Reshaping a nanobody against a protein adenylyltransferase

The target was a protein adenylyltransferase, a type of enzyme that attaches AMP to proteins. The binder was a nanobody, numbered here sequentially along its chain. All structures and binding effects are computed estimates that would need confirming by experiment.

Target sequence: MGFRKYKYNQIHRTSAMNLEELLRSRRAEILAIAEKYGVRNVRIFGSVARGEADDESDVDLLVEPMPGFTLLKSSAMSRELERLLGRRVDVVSERGLRERIRDRVLKEAVPL

Starting nanobody: QVQLQESGGGLVQPGGSLRLSCAASGRTSSGAEMSWFRQAPGKEREFVAVADRSDGSTFYADSVQGRFTVSRDDAKNTVYLQMNSLKPEDTAVYYCAILRLDKDGGYKFYWGQGTQVTVSA

The site was largely helical, running from target Ser25 to Lys36, with loop residues such as Asn41, Pro111 and Leu112 nearby. The starting nanobody met it with both framework and CDR loops. Each candidate was compared with the parent sequence, meaning the best design so far. Mutated residues always belong to the nanobody, and the partners they touch to the target.

1. G105S changed a CDR3 glycine that grazed target Asn41 and Pro111. The mutation was computed to be favorable and entered the parent sequence. Serine brushed only Asn41, so the contacts did not explain the gain.

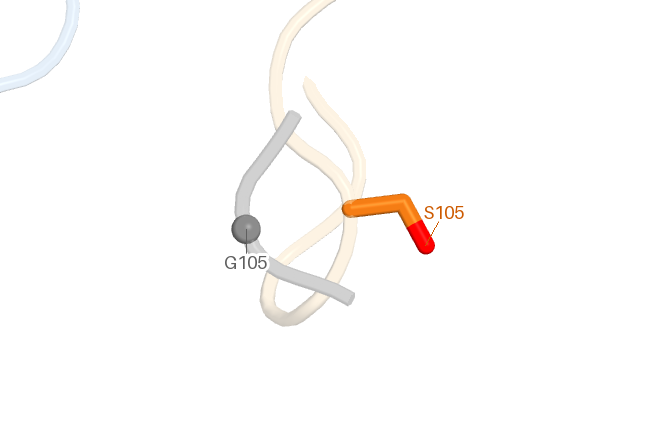
G105S, with no target residue close enough to draw; close-ups show old side chains in gray, new ones in orange and target residues in blue. Only one of the repeated predictions is pictured each time, with dashes for its possible hydrogen bonds; the text goes by what most predictions agree on, which may be fewer bonds.

2. Y107V replaced a CDR3 tyrosine that lay against target Arg27, Leu31, Pro111 and Leu112, hydrogen bonding to Arg27 and the Leu112 backbone. It was predicted to be strongly deleterious, and no reliable pose emerged. Valine was probably too short to span helix and loop, and its side chain cannot hydrogen bond.

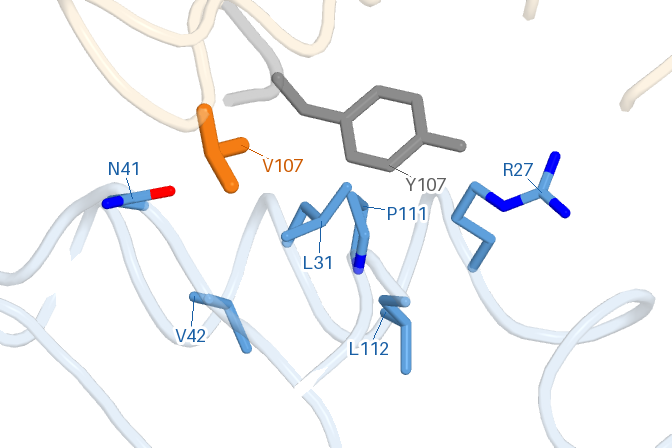
Y107V overlaid on the parent pose, near target Arg27, Leu31, Pro111 and Leu112.

3. L101N/Y107W changed the same tyrosine along with a CDR3 leucine that rested on target Pro111. The pair was predicted to be neutral and was not kept. Asn101 only skimmed Pro111, but tryptophan preserved the Arg27 and Leu31 packing and the bond to the Leu112 backbone, while nanobody Leu99 gained target Ala28. Another large aromatic could apparently do much of the tyrosine's job.

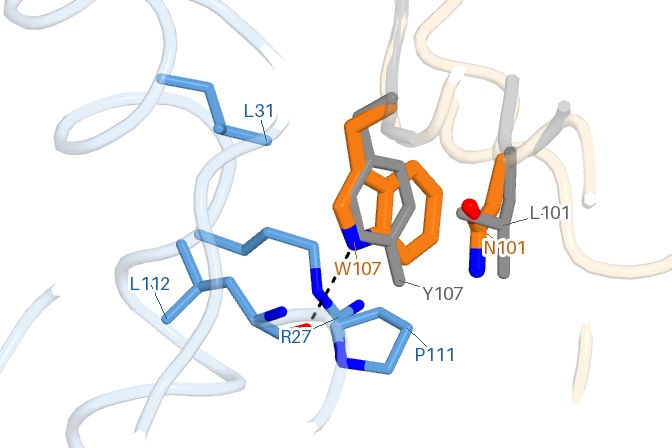
L101N/Y107W with target Arg27, Leu31, Pro111 and Leu112.

4. D52Y altered a CDR2 aspartate that had paired with target Arg27 at the start but had no steady partner in the parent sequence. By the model, this candidate was far less likely to bind. It could not be placed confidently, and no lost contact accounted for that.

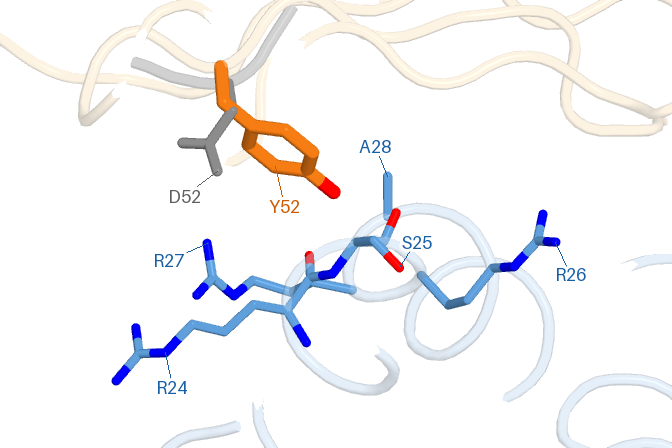
D52Y overlaid on the parent pose, beside target Arg24 through Ala28.

5. E33Q/S105T changed a CDR1 glutamate that formed a salt bridge with target Arg27, plus the serine grazing Asn41. The result was computed to be very unfavorable, with no dependable pose. Removing the negative charge was a plausible cause, though threonine may have contributed.

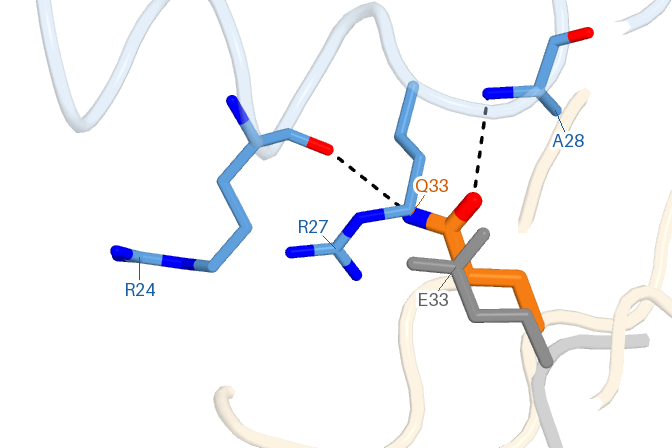
E33Q with target Arg24, Arg27 and Ala28.

6. E33H/G106N replaced that glutamate again, together with a CDR3 glycine at the edge of target Asn41. This combination was predicted to be severely harmful, and its pose was uncertain. Histidine likewise could not supply a negative charge for Arg27, but losing glycine's flexibility could also have mattered.

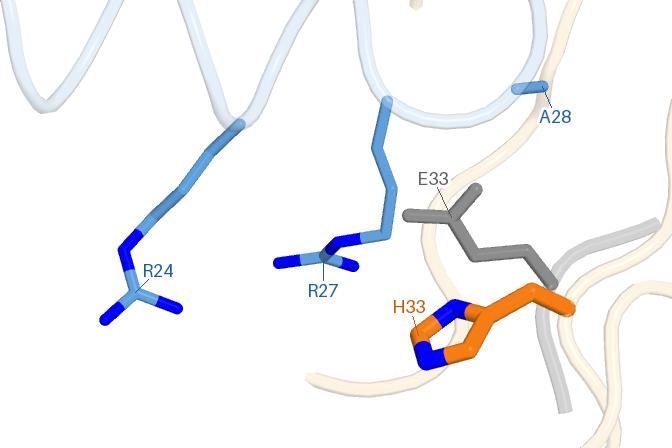
E33H overlaid on the parent pose, near target Arg24, Arg27 and Ala28.

7. D52Y/T58A changed two CDR2 residues, neither in steady contact with the target. Predicted to be beneficial, both joined the parent sequence. Tyr52 lay against target Ser25 and hydrogen bonded to its backbone, while Ala58 had no lasting partner. Nanobody Phe59 moved from Ser25 to Arg26, and Tyr107 lost its Arg27 hydrogen bond and Leu112 packing. Since D52Y alone had fared badly, alanine may have helped the loop accommodate the ring.

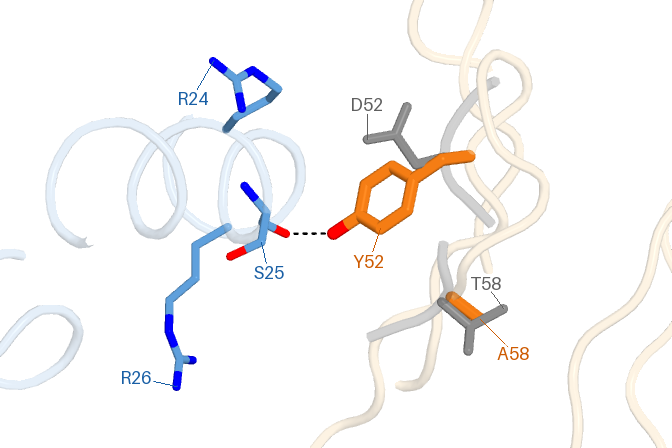
D52Y/T58A with target Arg24, Ser25 and Arg26.

8. Y52T/L101Q exchanged the tyrosine on target Ser25 and the leucine, by then barely reaching Pro111. The model rated this candidate much less likely to bind. Neither new residue held a steady contact. Nanobody Phe59 slid back to Ser25, Ser105 settled against Arg40, and Leu99 let go of Arg27. Losing the tyrosine's hold probably explained part of the drop.

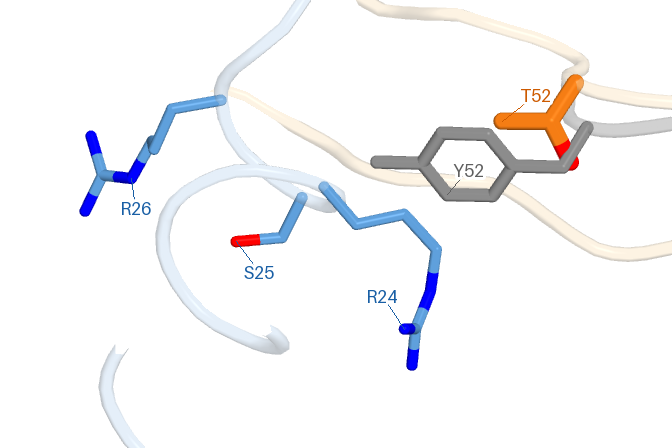
Y52T with target Arg24, Ser25 and Arg26.

9. L99S/F109H changed two CDR3 residues on the target helix: leucine touched Arg27 and Leu31, and phenylalanine covered Ala28, Leu31 and Ala32. The pair was predicted to be highly deleterious, yielding no credible pose. More polar side chains likely suited this greasy patch poorly.

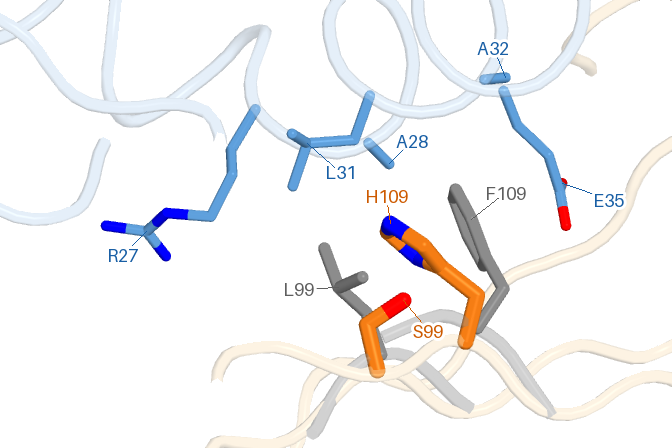
L99S/F109H overlaid on the parent pose, near target Arg27, Ala28, Leu31 and Ala32.

10. L99N/S105A replaced the same leucine and the serine, which lightly touched target Arg40 and Asn41. It was computed to be strongly unfavorable, without a settled pose. Asparagine is close to leucine in size but polar, so lost hydrophobic packing was a reasonable suspect, although not tested alone.

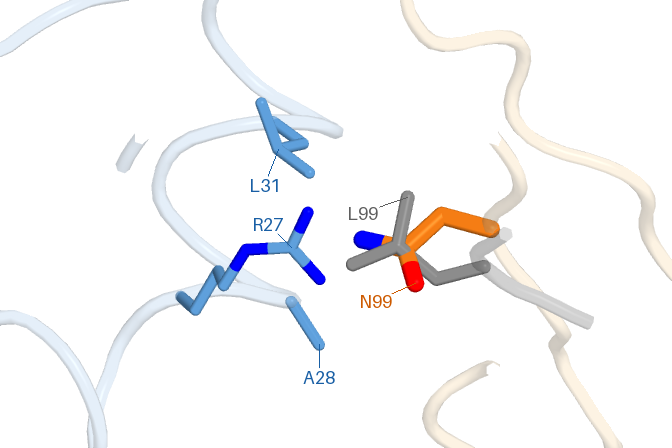
L99N with target Arg27, Ala28 and Leu31.

11. G106L/F109I altered the glycine near target Asn41 and the phenylalanine over Ala28, Leu31 and Ala32. Binding became far less likely by the model, which found no convincing pose. Isoleucine remained hydrophobic, so its branching near the backbone, or the added bulk at 106, may have been the trouble.

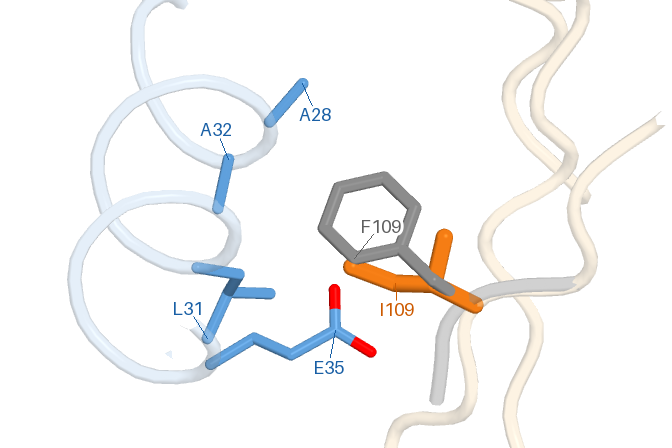
F109I overlaid on the parent pose, near target Ala28, Leu31 and Ala32.

12. F59L/F109L swapped two phenylalanines, one on target Arg26 and the other on Ala28, Leu31 and Ala32. The pair was predicted to be helpful and became part of the parent sequence. Both leucines kept those partners as the pose shifted. Nanobody Tyr107 regained Leu112 and Trp111 gained Ala32, while Leu99 and Tyr107 left Leu31 and Glu33 lost its Arg27 salt bridge. The smaller side chains perhaps allowed a better seating, though neither could be credited alone.

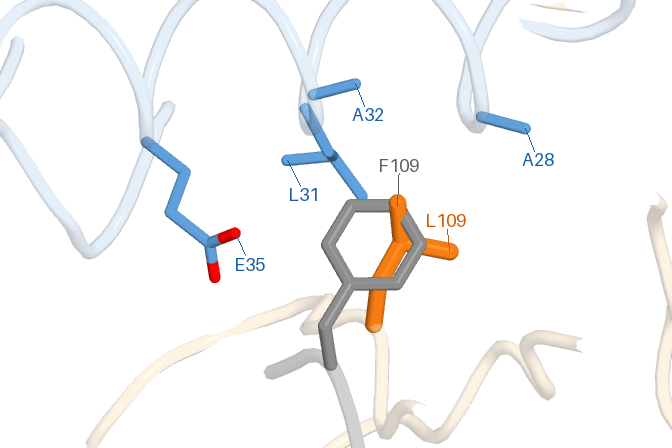
F109L with target Ala28, Leu31, Ala32 and Glu35.

13. S57R/Y107V changed a CDR2 serine with no steady partner and the tyrosine lying across target Arg27, Pro111 and Leu112. The predicted effect was very harmful, and no trustworthy pose remained. This echoed Y107V alone, again suggesting that valine was too small.

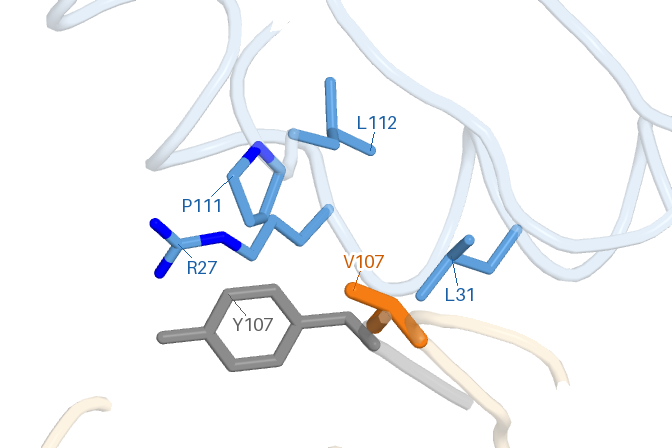
Y107V overlaid on the parent pose, near target Arg27, Leu31, Pro111 and Leu112.

14. D104Q/S105H replaced a CDR3 aspartate that skimmed target Asn41 and the serine, now hydrogen bonded to Arg40. The mutations were predicted to be harmless but offered no gain, so the parent sequence stood. Gln104 brushed Asn41, and His105 brushed Arg40 and Asn41. The serine's hydrogen bond therefore seemed dispensable.

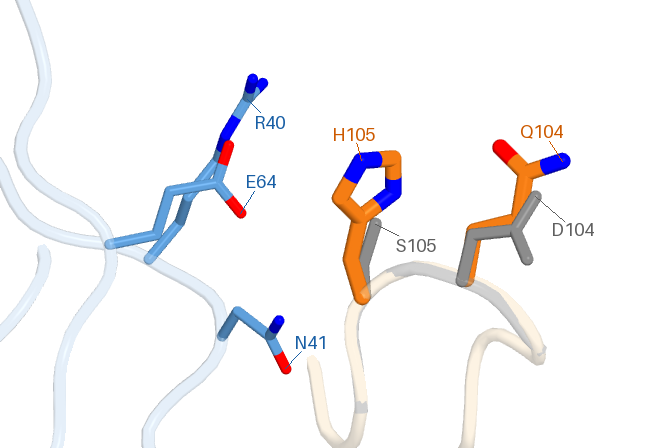
D104Q/S105H with target Arg40, Asn41 and Glu64.

15. L59Q/L99M changed the leucines resting on target Arg26 and Arg27, respectively. This candidate was computed to be highly unfavorable and lacked a reliable pose. Arginine's hydrocarbon stem offers a nonpolar surface, which polar glutamine or the more flexible methionine may have fitted less well.

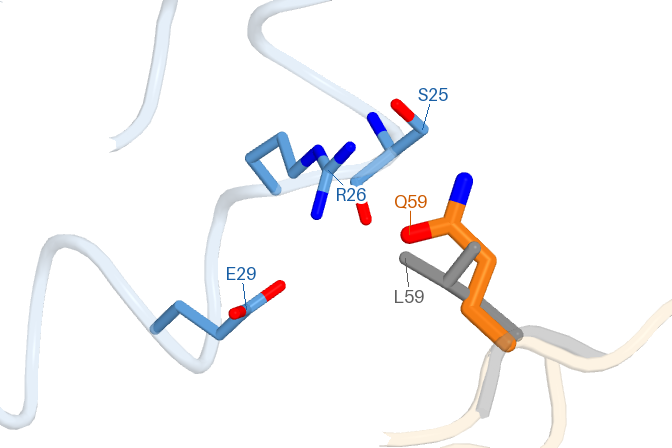
L59Q with target Ser25, Arg26 and Glu29.

16. S105K/L109Y replaced the serine bonded to target Arg40 and the leucine on Ala28, Leu31 and Ala32. The model judged binding much less likely and could not place the nanobody with confidence. Lysine may have been repelled by Arg40, or tyrosine's hydroxyl may have been awkward on the nonpolar patch.

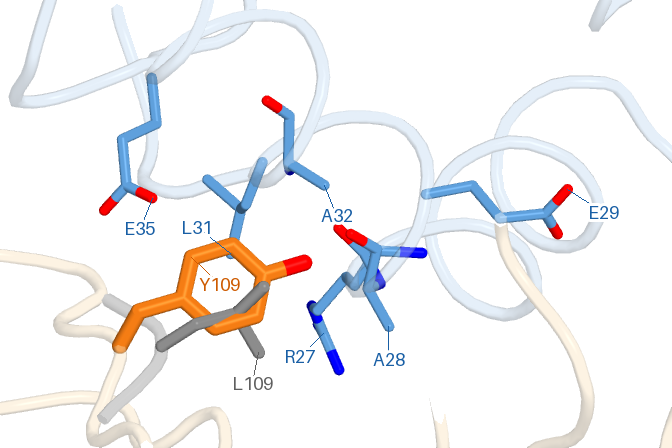
L109Y overlaid on the parent pose, near target Ala28, Leu31, Ala32 and Glu35.

17. L59I/L99F revisited the leucines on target Arg26 and Arg27. It was predicted to be severely deleterious, with no clear pose. Both replacements were hydrophobic, suggesting that shape also mattered at one or both positions.

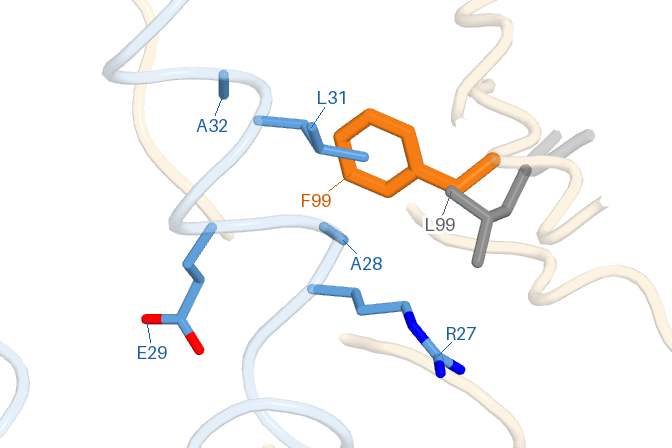
L99F overlaid on the parent pose, near target Arg27, Ala28 and Leu31.

18. Y52T changed only the tyrosine that lay on target Ser25 and bonded to its backbone. It was computed to be unfavorable and was dropped. The pose shifted and threonine made no steady contact, probably because it lacked the reach.

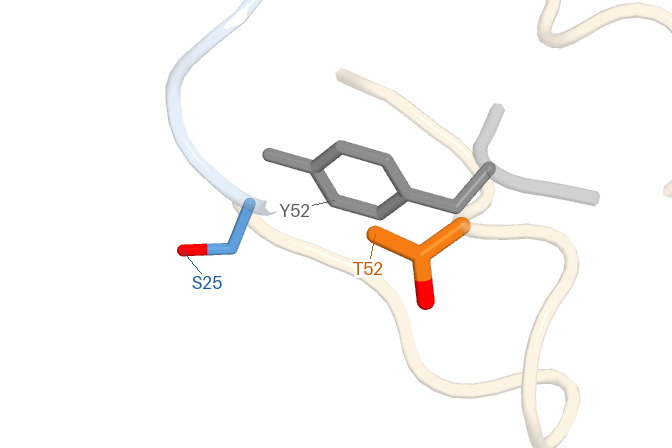
Y52T with target Ser25.

The best design was candidate 12, carrying D52Y/T58A/F59L/G105S/F109L. By the model, it was far more likely to bind than the starting nanobody, and its interface was predicted with confidence.

Final nanobody: QVQLQESGGGLVQPGGSLRLSCAASGRTSSGAEMSWFRQAPGKEREFVAVAYRSDGSALYADSVQGRFTVSRDDAKNTVYLQMNSLKPEDTAVYYCAILRLDKDSGYKLYWGQGTQVTVSA

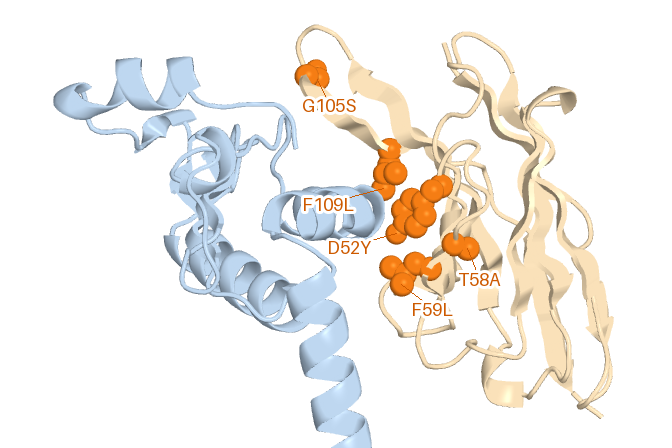
The final complex, with the target in pale blue, the nanobody in pale orange and mutated side chains as orange spheres.

Overall, the predictions favored well-fitted nonpolar side chains along the target helix: leucine at nanobody 109 over Ala28, Leu31 and Ala32, and leucines at 59 and 99 against Arg26 and Arg27. They favored a large aromatic at 107, bridging Arg27 and the target's C-terminal loop, and tyrosine at 52 on Ser25, provided Ala58 accompanied it. Untested framework residues completed the interface, with Phe37 on target Ala28 and Ala32, Phe47 on Glu29, Trp111 on Ala32 and hydrogen bonded to Glu35, and Glu44 paired with Lys36, though also near the like-charged Glu80.

The predictions argued against shrinking nanobody 107 to valine or 52 to threonine. Paired mutations gave less direct warnings against polar residues at 59, 99 and 109, and against replacing Leu99 or Gly106 at all. Glu33 also merited caution, although its salt bridge was absent from the final pose. Positions 101, 104 and 105 tolerated some changes and appeared to sit at the rim of the interface.